The target is the ATP-dependent Clp protease adaptor protein ClpS from Bacteroidota: MAFEYQTDTKTLVLEELTSLKSIVLYNDDVNTFDWVIESLMQVCGHTAEQAEQCAWITHLKGKCEVKNGTYEELEPMCTELLNRGLSAEIH

The starting antibody Fv, numbered sequentially along each chain, is: VH: EVQLVQSGAEVKKPGESLKISCKGSGYTFTQYGIGWVRQMPGKGLEWMGYIYTYSSVTRYSEKFKVQVTISADKSISTAYLQWSSLKASDTAMYYCARGGGGDGSVMGVAVWGQGTLVTVSS VL: DIVMTQTPLSLSVTPGQPASISCRSSQSVVFLDDHNLLHWYLQKPGQSPQLLIYEVSNRFSGVPDRFSGSGSGTDFTLKISRVEAEDVGVYYCMQILQIPHTFGQGTKVEIK

Computed backbone of the complex, before any changes:
């Protein structure tokens, strides 16, 4: 029994899976807390409270997922975080 | 040398306006926030709020939110604390303090100015 | 607001003897179940406050190892293993979990 909706669902799920990416920010000892917070607010559109929480999580847990989206949405954001000297990757 | 240098002592009357300053030097001003702390005579420390100096986004203690304005001029590396109408109860020492760096300091206040004494009396 | 309560409010110590200061918060200052956002400051006479201990137990740069901090949740302690004349002043705990950030009322440490 071929699941025809599964073929379309697999295509949609694969597209969703390939489009559902995250920017992960990694802790470093170079950038200040405030610069991380400023950068998240300006580049990722965080509120001050969200950026503060992400900065704490990054500091205390070593990393934080700071934005979800498609690769096309995330790539310019991740590039700008890197240009600001932060350690960021798209996963 | 990282320094926060505050403006000099002020003697004011109730109802007058006042703007005191905190100039940062020895570091990149826009990479560190500036907070303000009040110390009333013979009393402890009270956190008033802070400013993110690149964006000018501010966070206030609700107690002080309508009483003062926190601002910054990044072109001269200076933060400000301002009253539109002083009260006698504003008599206190006011400290500015810089947020922590990457050396293990966190979002506490790590580098302090020398303080500005504000005296408000009739 | 998170209220920080220090005991004692005043402490008179013979030089070379230990000192212990308690700080209790009205609510947990724990972030992510295992990190306590609590700092200690010293304000020496006539000076600005200075950071001593961050995140419960980490000594700030240049702070002598006779200072140590401990605790979790709502109950925190600063210890000075051997008080020296330069340790005189007012000690404050501070929570930074919630805005407004709040200080304890201070503990004045004096030499007998």
């Amino acid at each position: 029994m071929a699941f025809e909706y599964q073929t379309d669902t697999k295509t949609l799920v694969l597209e969703e899976l390939t489009s559902l990416k995250s920017i992960v920010l990694y802790n470093d000892d170079v950038n200040t807390f405030d610069w991380v917070i400023e950068s998240l607010m300006q580049v990722c559109g965080h509120t001050a409270e969200q950026a503060e929480q992400c900065a704490w999580i990054t500091h205390l847990k070593g990393k934080c997922e700071v934005k979800n989206g498609t690769y096309e949405e995330l790539e310019p954001m991740c590039t700008e975080l890197l240009n600001r000297g932060l350690s960021a990757e798209i996963h | 040398e990282v320094q926060l240098v505050q403006s000099g002592a002020e003697v004011k009357k109730p109802g007058e306006s006042l703007k005191i300053s905190c100039k940062g030097s020895g570091y990149t001003f826009t990479q560190y926030g500036i907070g303000w702390v009040r110390q009333m005579p013979g009393k402890g420390l009270e956190w008033m709020g802070y400013i993110y100096t690149y964006s000018s986004v501010t966070r206030y203690s609700e107690k002080f939110k309508v009483q003062v304005t926190i601002s910054a001029d990044k072109s001269i590396s200076t933060a400000y604390l301002q009253w539109s109408s002083l009260k006698a109860s504003d008599t206190a020492m006011y400290y500015c303090a810089r947020g922590g760096g990457g050396d293990g300091s966190v979002m506490g206040v790590a580098v302090w100015g020398q303080g500005t004494l504000v005296t408000v009396s009739s | 607001d998170i209220v920080m309560t220090q005991t004692p409010l005043s402490l008179s110590v013979t030089p070379g003897q230990p000192a212990s200061i308690s700080c209790r918060s009205s609510q947990s200052v724990v972030f992510l179940d295992d990190h306590n956002l609590l700092h200690w400051y010293l304000q020496k006479p006539g000076q600005s406050p200075q950071l001593l201990i961050y995140e419960v137990s980490n000594r700030f740069s240049g702070v002598p190892d006779r200072f140590s901090g401990s605790g979790s949740g709502t109950d925190f302690t600063l210890k000075i293993s051997r008080v020296e004349a330069e340790d005189v002043g007012v000690y404050y705990c501070m929570q930074i979990l919630q805005i407004p950030h709040t200080f304890g009322q201070g503990t004045k440490v004096e030499i007998k």

Every structure and binding outcome here is predicted, and none has been measured.

## Round 1

What do heavy-chain Tyr52Gly and light-chain Leu32Phe do together?

They bring a large predicted loss. In CDR-H2, Tyr52 lies against target Asp34, Ile37, Glu38 and Met41 and hydrogen-bonds to Glu52, while Leu32 in CDR-L1 meets target Ile57 and Lys61. The variant cannot be placed reliably, plausibly because glycine removes that well-connected ring.

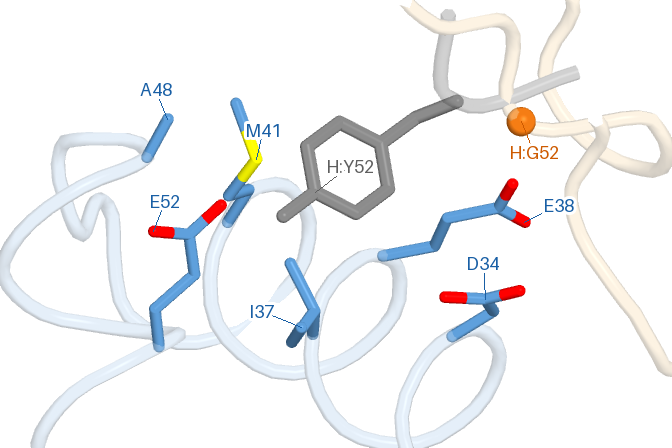
Heavy-chain Tyr52Gly, with the old side chain gray, the new residue orange, and target residues including Ile37, Met41 and Glu52 blue. The close-ups each come from a single predicted structure, whose polar contacts are dashed; the description keeps to bonds found in a majority of the models.

## Round 2

And if heavy-chain Tyr52Gly comes with heavy-chain Thr53Asn?

The design is again far less likely to bind, by the model, and has no dependable pose. Thr53 bonds to target Glu38 through its backbone, which asparagine could also do, so suspicion falls on the missing tyrosine.

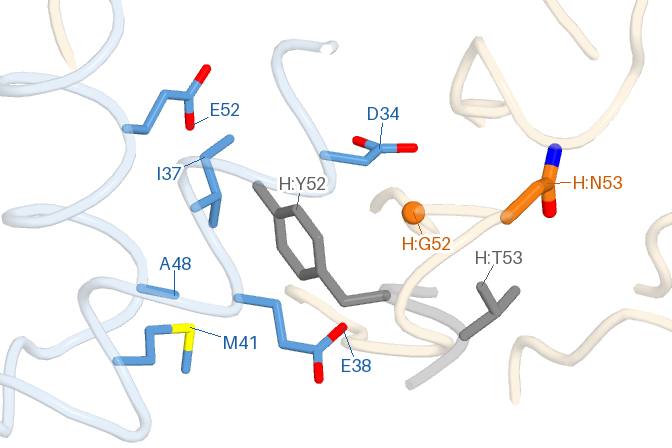
Heavy-chain Tyr52Gly and Thr53Asn beside target Ile37, Glu38 and Glu52.

## Round 3

How do heavy-chain Gly33Ser and Arg59Lys fare?

They give a predicted loss. Gly33's backbone bond to target Asp34 disappears, as do Arg59's salt bridge to target Glu52 and its contact with Ala48. The antibody shifts, and heavy-chain Thr53 and Tyr54 lose their backbone bonds to target Glu38. Lysine may lack arginine's reach, though neither edit is isolated.

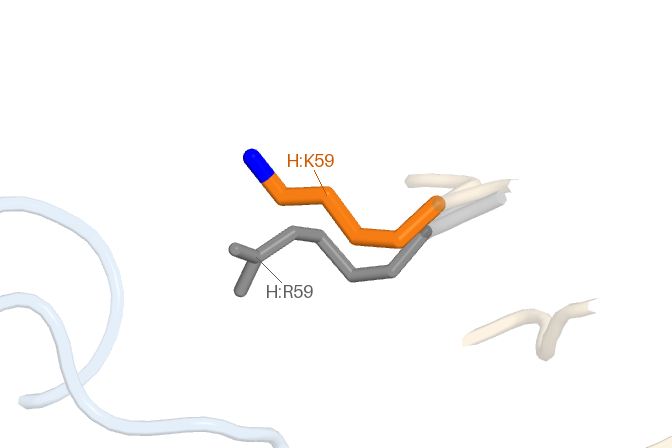
Heavy-chain Arg59Lys, with the old binder laid onto the new pose and no target residue near enough to draw.

## Round 4

What follows from heavy-chain Gln31Gly with light-chain His35Phe?

Predicted binding is about unchanged, and the parent sequence stays. Gly31 keeps the backbone bond to target Thr32 but gives up Trp35, while Phe35 retains target Leu60 and adds Lys61. The effects may cancel, or both may be small.

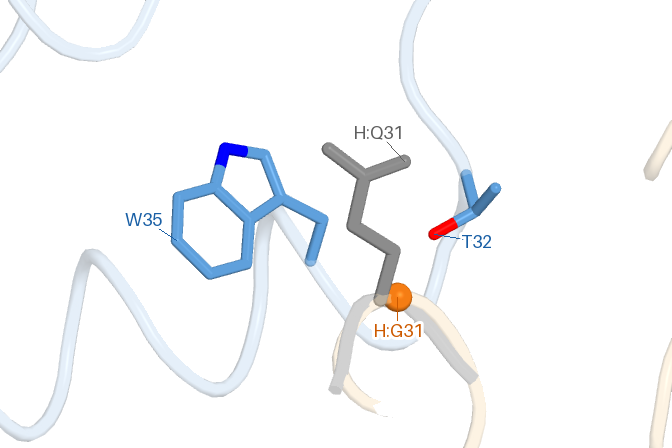
Heavy-chain Gln31Gly beside target Thr32 and Trp35.

## Round 5

What does heavy-chain Met107Gly do in CDR-H3?

It yields a predicted gain and enters the parent sequence. Methionine rests against target Phe33 and Trp56, whereas glycine only grazes Trp56. Lost contact does not explain a gain; perhaps the loop settles more easily without a bulky side chain.

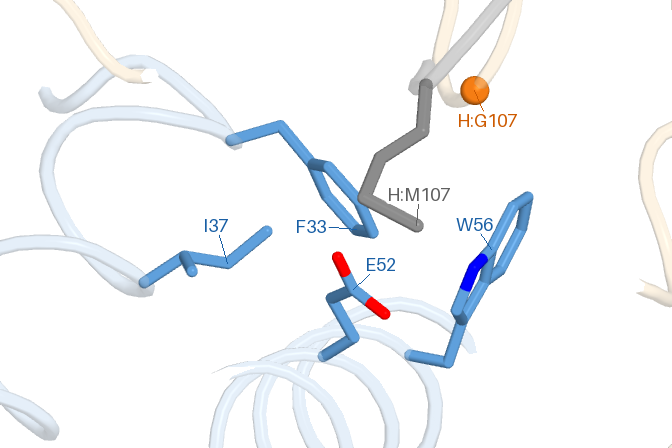
Heavy-chain Met107Gly near target Phe33 and Trp56.

## Round 6

What about heavy-chain Tyr52Trp with Tyr54Arg?

The predicted loss is large, and no trustworthy pose emerges. Tyr54 ordinarily lies along target Trp35, Glu38 and Gln42, a surface arginine may fit poorly. Tryptophan at 52 stays aromatic but is bigger and lacks tyrosine's hydroxyl. Either edit could be responsible.

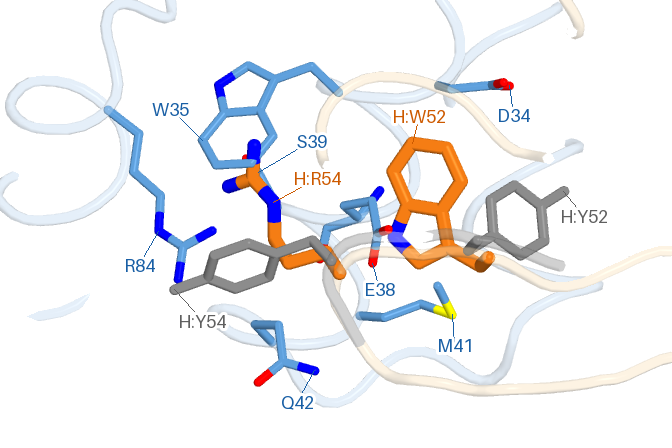
Heavy-chain Tyr52Trp and Tyr54Arg laid onto the earlier pose, near target Trp35, Glu38 and Met41.

## Round 7

How does heavy-chain Gly107Phe compare?

By the model, it is less likely to bind. The ring restores the contacts methionine made with target Phe33 and Trp56, yet both residues trail glycine. This suggests that room or flexibility at 107 matters more than added packing.

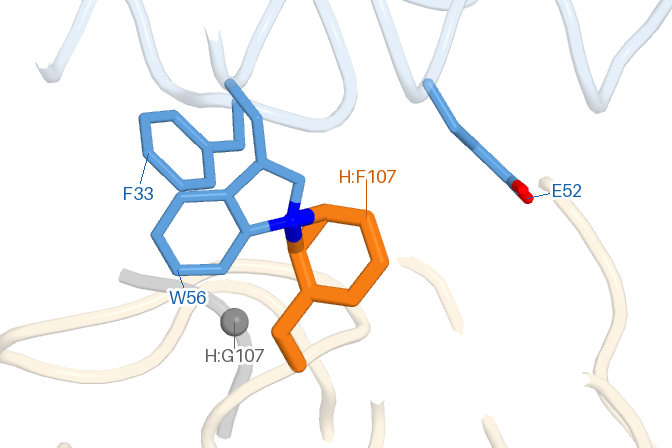
Heavy-chain Gly107Phe beside target Phe33, Glu52 and Trp56.

## Round 8

Where do heavy-chain Gln31Asp and light-chain Leu32Met lead?

They lead to a large predicted loss, with the docking uncertain. Aspartate brings negative charge beside target Thr32, near an already acidic helix. Methionine replaces a branched side chain fitted against target Ile57, Leu60 and Lys61. Either change might hurt.

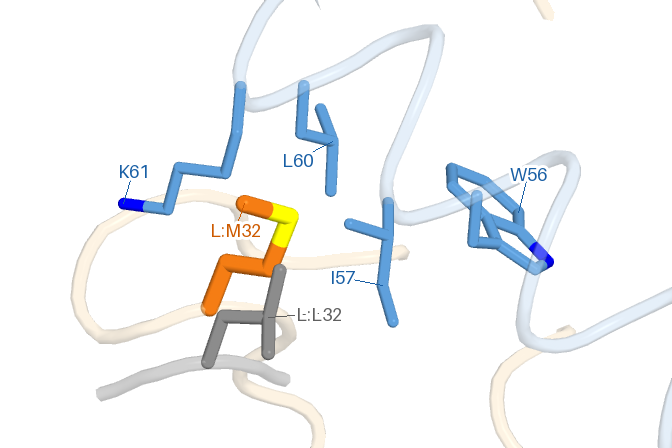
Light-chain Leu32Met laid onto the earlier pose, near target Ile57, Leu60 and Lys61.

## Round 9

What happens with heavy-chain Arg59His and light-chain Leu37Ile?

Binding becomes far less likely, by the model. Histidine still touches target Ala48, but a hydrogen bond replaces the salt bridge to Glu52. Isoleucine keeps leucine's contact with target Trp56. The lost charge pairing is the likelier cause, although isoleucine's shape may contribute.

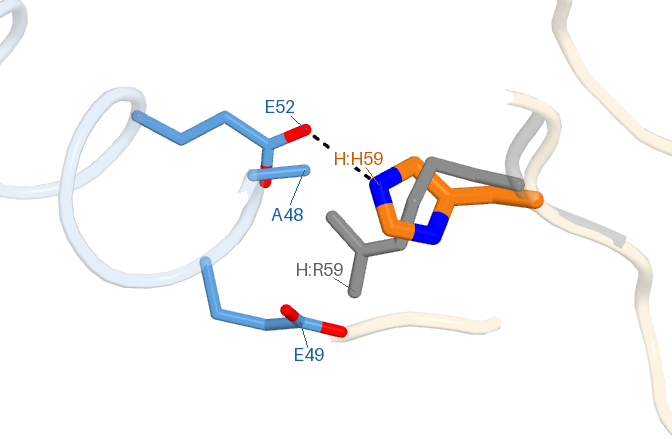
Heavy-chain Arg59His beside target Ala48, Glu49 and Glu52.

## Round 10

What does heavy-chain Tyr52Ser do alone?

It causes a large predicted loss and leaves no reliable pose, showing that Tyr52 matters in itself. Serine has a hydroxyl but is probably too short to reach target Glu52 or cover Ile37 and Met41.

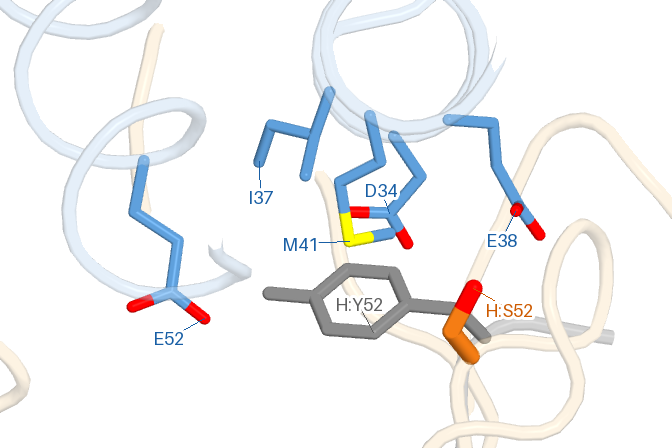
Heavy-chain Tyr52Ser laid onto the earlier pose, near target Ile37, Met41 and Glu52.

## Round 11

How does heavy-chain Tyr32Lys turn out?

The model finds it far less likely to bind and cannot dock it convincingly. Tyr32's modest contact with target Thr32 hardly explains so much; the ring may also support the shape of CDR-H1.

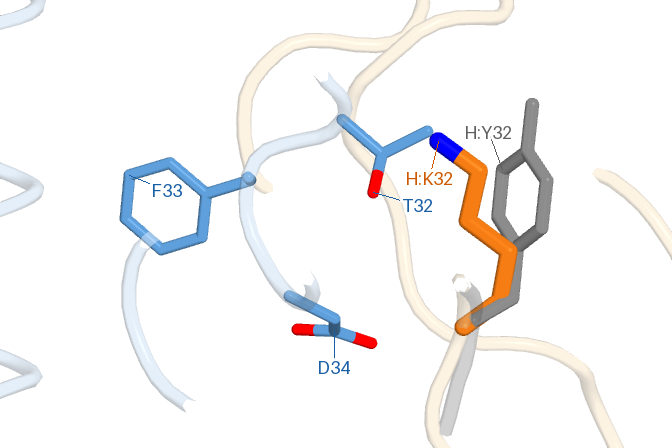
Heavy-chain Tyr32Lys laid onto the earlier pose, near target Thr32, Phe33 and Asp34.

## Round 12

What comes of heavy-chain Gln31His with light-chain His35Tyr?

A large predicted loss follows, without a settled pose. In the parent sequence, Gln31 bonds to target Thr32 and His35 touches target Leu60. Since round 4 tolerates phenylalanine at 35, tyrosine's hydroxyl may crowd the site, but the heavy-chain edit could equally be responsible.

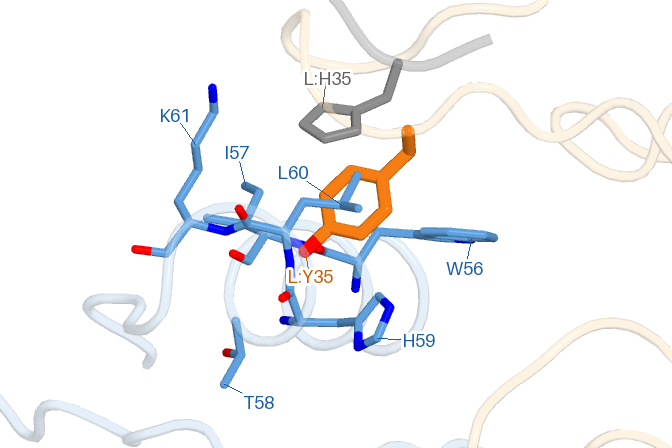
Light-chain His35Tyr laid onto the earlier pose, near target His59, Leu60 and Lys61.

## Round 13

What is the effect of heavy-chain Gly33Asn?

The predicted loss is large, and the placement becomes doubtful. Gly33's backbone bonds to target Asp34, and that close approach may leave too little space for asparagine's amide.

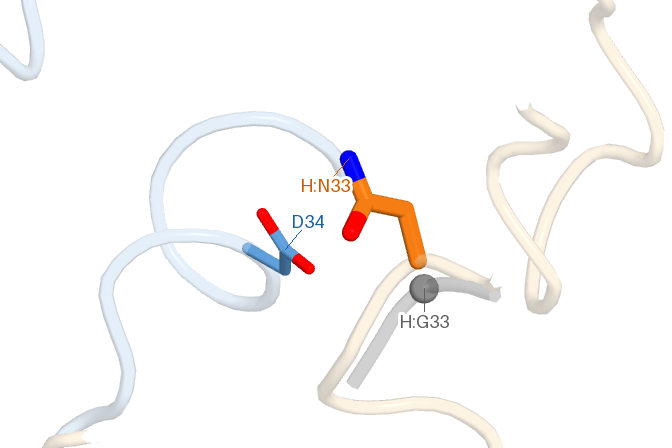
Heavy-chain Gly33Asn laid onto the earlier pose, beside target Asp34.

## Round 14

How about heavy-chain Tyr54Arg with light-chain Ile96Leu?

This pair is far less likely to bind, by the model, which offers no credible pose. Ile96 in CDR-L3 normally touches target Trp56. Arg54 also features in round 6, hinting that the surface around target Trp35 prefers tyrosine, but that edit is not isolated.

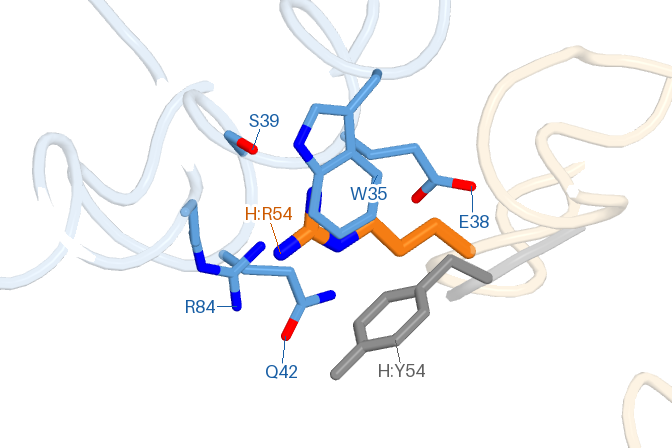
Heavy-chain Tyr54Arg laid onto the earlier pose, near target Trp35, Glu38, Gln42 and Arg84.

## Round 15

What do heavy-chain Val106Pro and light-chain Asp33Glu bring?

They bring a predicted gain, and both join the parent sequence. Proline meets target Phe33, Trp56 and His59 just as valine does, and neither acid at light-chain 33 holds a lasting target contact. The contacts leave the gain unexplained, though proline may stiffen CDR-H3 in a useful shape.

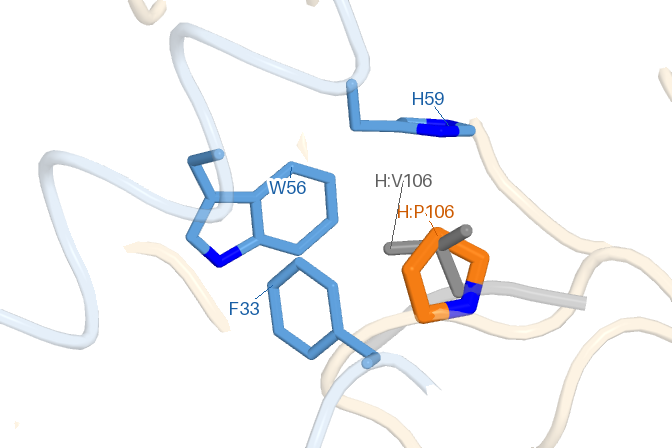
Heavy-chain Val106Pro beside target Phe33, Trp56 and His59.

## Round 16

What happens when heavy-chain Gln31Arg accompanies Gly33Ser?

The design is more likely to bind, by the model, and both edits carry forward. Arg31 keeps the contacts with target Thr32 and Trp35, and its charge may suit the acidic neighborhood. Ser33 keeps the backbone bond to target Asp34 and adds a side-chain bond, while heavy-chain Tyr50 switches from target Asp34 to Glu52. Serine makes no such bond in round 3, so its value seems to depend on context.

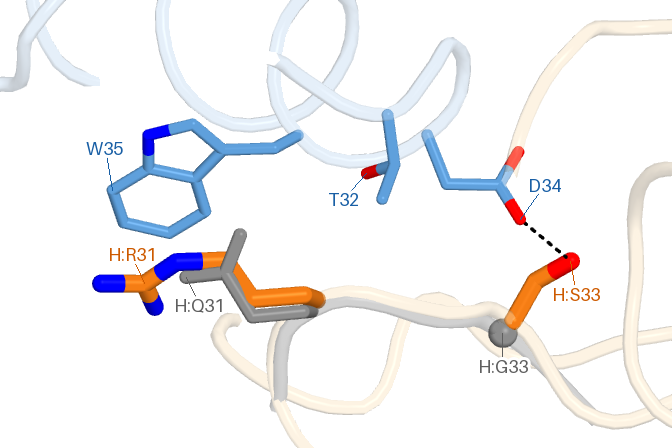
Heavy-chain Gln31Arg and Gly33Ser beside target Thr32, Asp34 and Trp35.

## Round 17

What does heavy-chain Gly104Ile change?

Predicted binding stays about level, and the edit is not kept. Glycine's backbone-to-backbone bond with target Phe33 gives way to glancing contact with Phe33 and His59, and heavy-chain Pro106 loses touch with Phe33. The contacts do not explain why this costs so little.

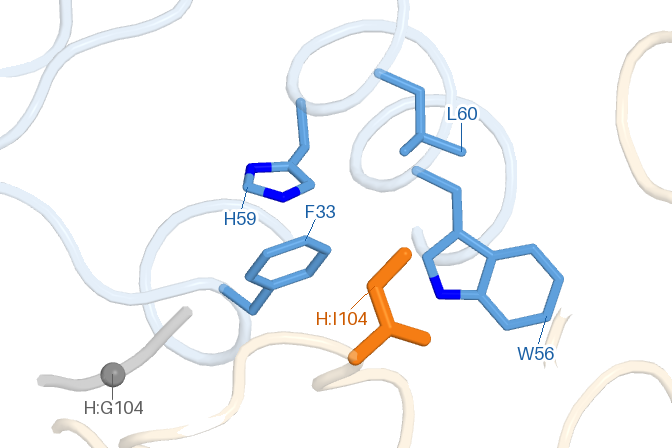
Heavy-chain Gly104Ile near target Phe33 and His59, with the old binder laid onto the new pose.

## Round 18

What results from heavy-chain Arg31Gln and Pro106Val?

Restoring these starting residues gives a large predicted loss, although both positions keep their target contacts. Arginine's charge, proline's rigidity or both may matter in ways the contacts do not show.

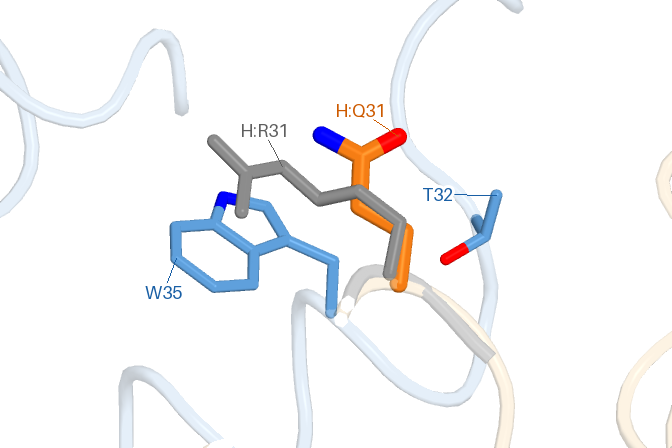
Heavy-chain Arg31Gln beside target Thr32 and Trp35.

## The final design

Which design comes out best?

The one from round 16 does. It carries heavy-chain Gln31Arg, Gly33Ser, Val106Pro and Met107Gly plus light-chain Asp33Glu. By the model, it is far more likely to bind than the starting design, and its interface is confidently predicted.

Its sequence is: VH: EVQLVQSGAEVKKPGESLKISCKGSGYTFTRYSIGWVRQMPGKGLEWMGYIYTYSSVTRYSEKFKVQVTISADKSISTAYLQWSSLKASDTAMYYCARGGGGDGSPGGVAVWGQGTLVTVSS VL: DIVMTQTPLSLSVTPGQPASISCRSSQSVVFLEDHNLLHWYLQKPGQSPQLLIYEVSNRFSGVPDRFSGSGSGTDFTLKISRVEAEDVGVYYCMQILQIPHTFGQGTKVEIK

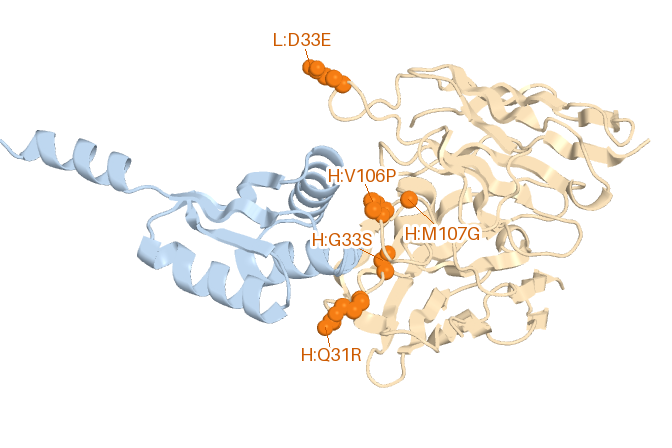
The final complex, with the target pale blue, the binder pale orange and side chains that differ from the start as orange spheres.

What does this target want from a binder?

The predictions favor a heavy chain that meets target Asp34, Glu38 and Glu52 with hydrogen bonds and positive charge. Heavy-chain Tyr52 is the clearest requirement, combining broad packing with a bond to Glu52. Around it, they favor keeping Tyr32, probably Tyr54 and the Arg59 salt bridge, and the backbone bonds from positions 53 to 55. Heavy-chain 33 is best kept small, with serine favored alongside Arg31.

At target Phe33 and Trp56, the favored CDR-H3 has Pro106 and Gly107, suggesting that loop shape outweighs bulk. In the modelled light chain, hydrophobic Phe31, Leu32, Leu37 and Ile96 cover the target's Trp56, Ile57 and Leu60 patch, and light-chain Asp34 pairs with target Lys61, though none of these is tested alone.

In the heavy chain, the predictions argue against replacing Tyr52, and against lysine at 32, asparagine at 33 or bulk at 107. Less certainly, because the evidence comes from paired edits, they disfavor aspartate at 31, arginine at 54, and lysine or histidine at 59.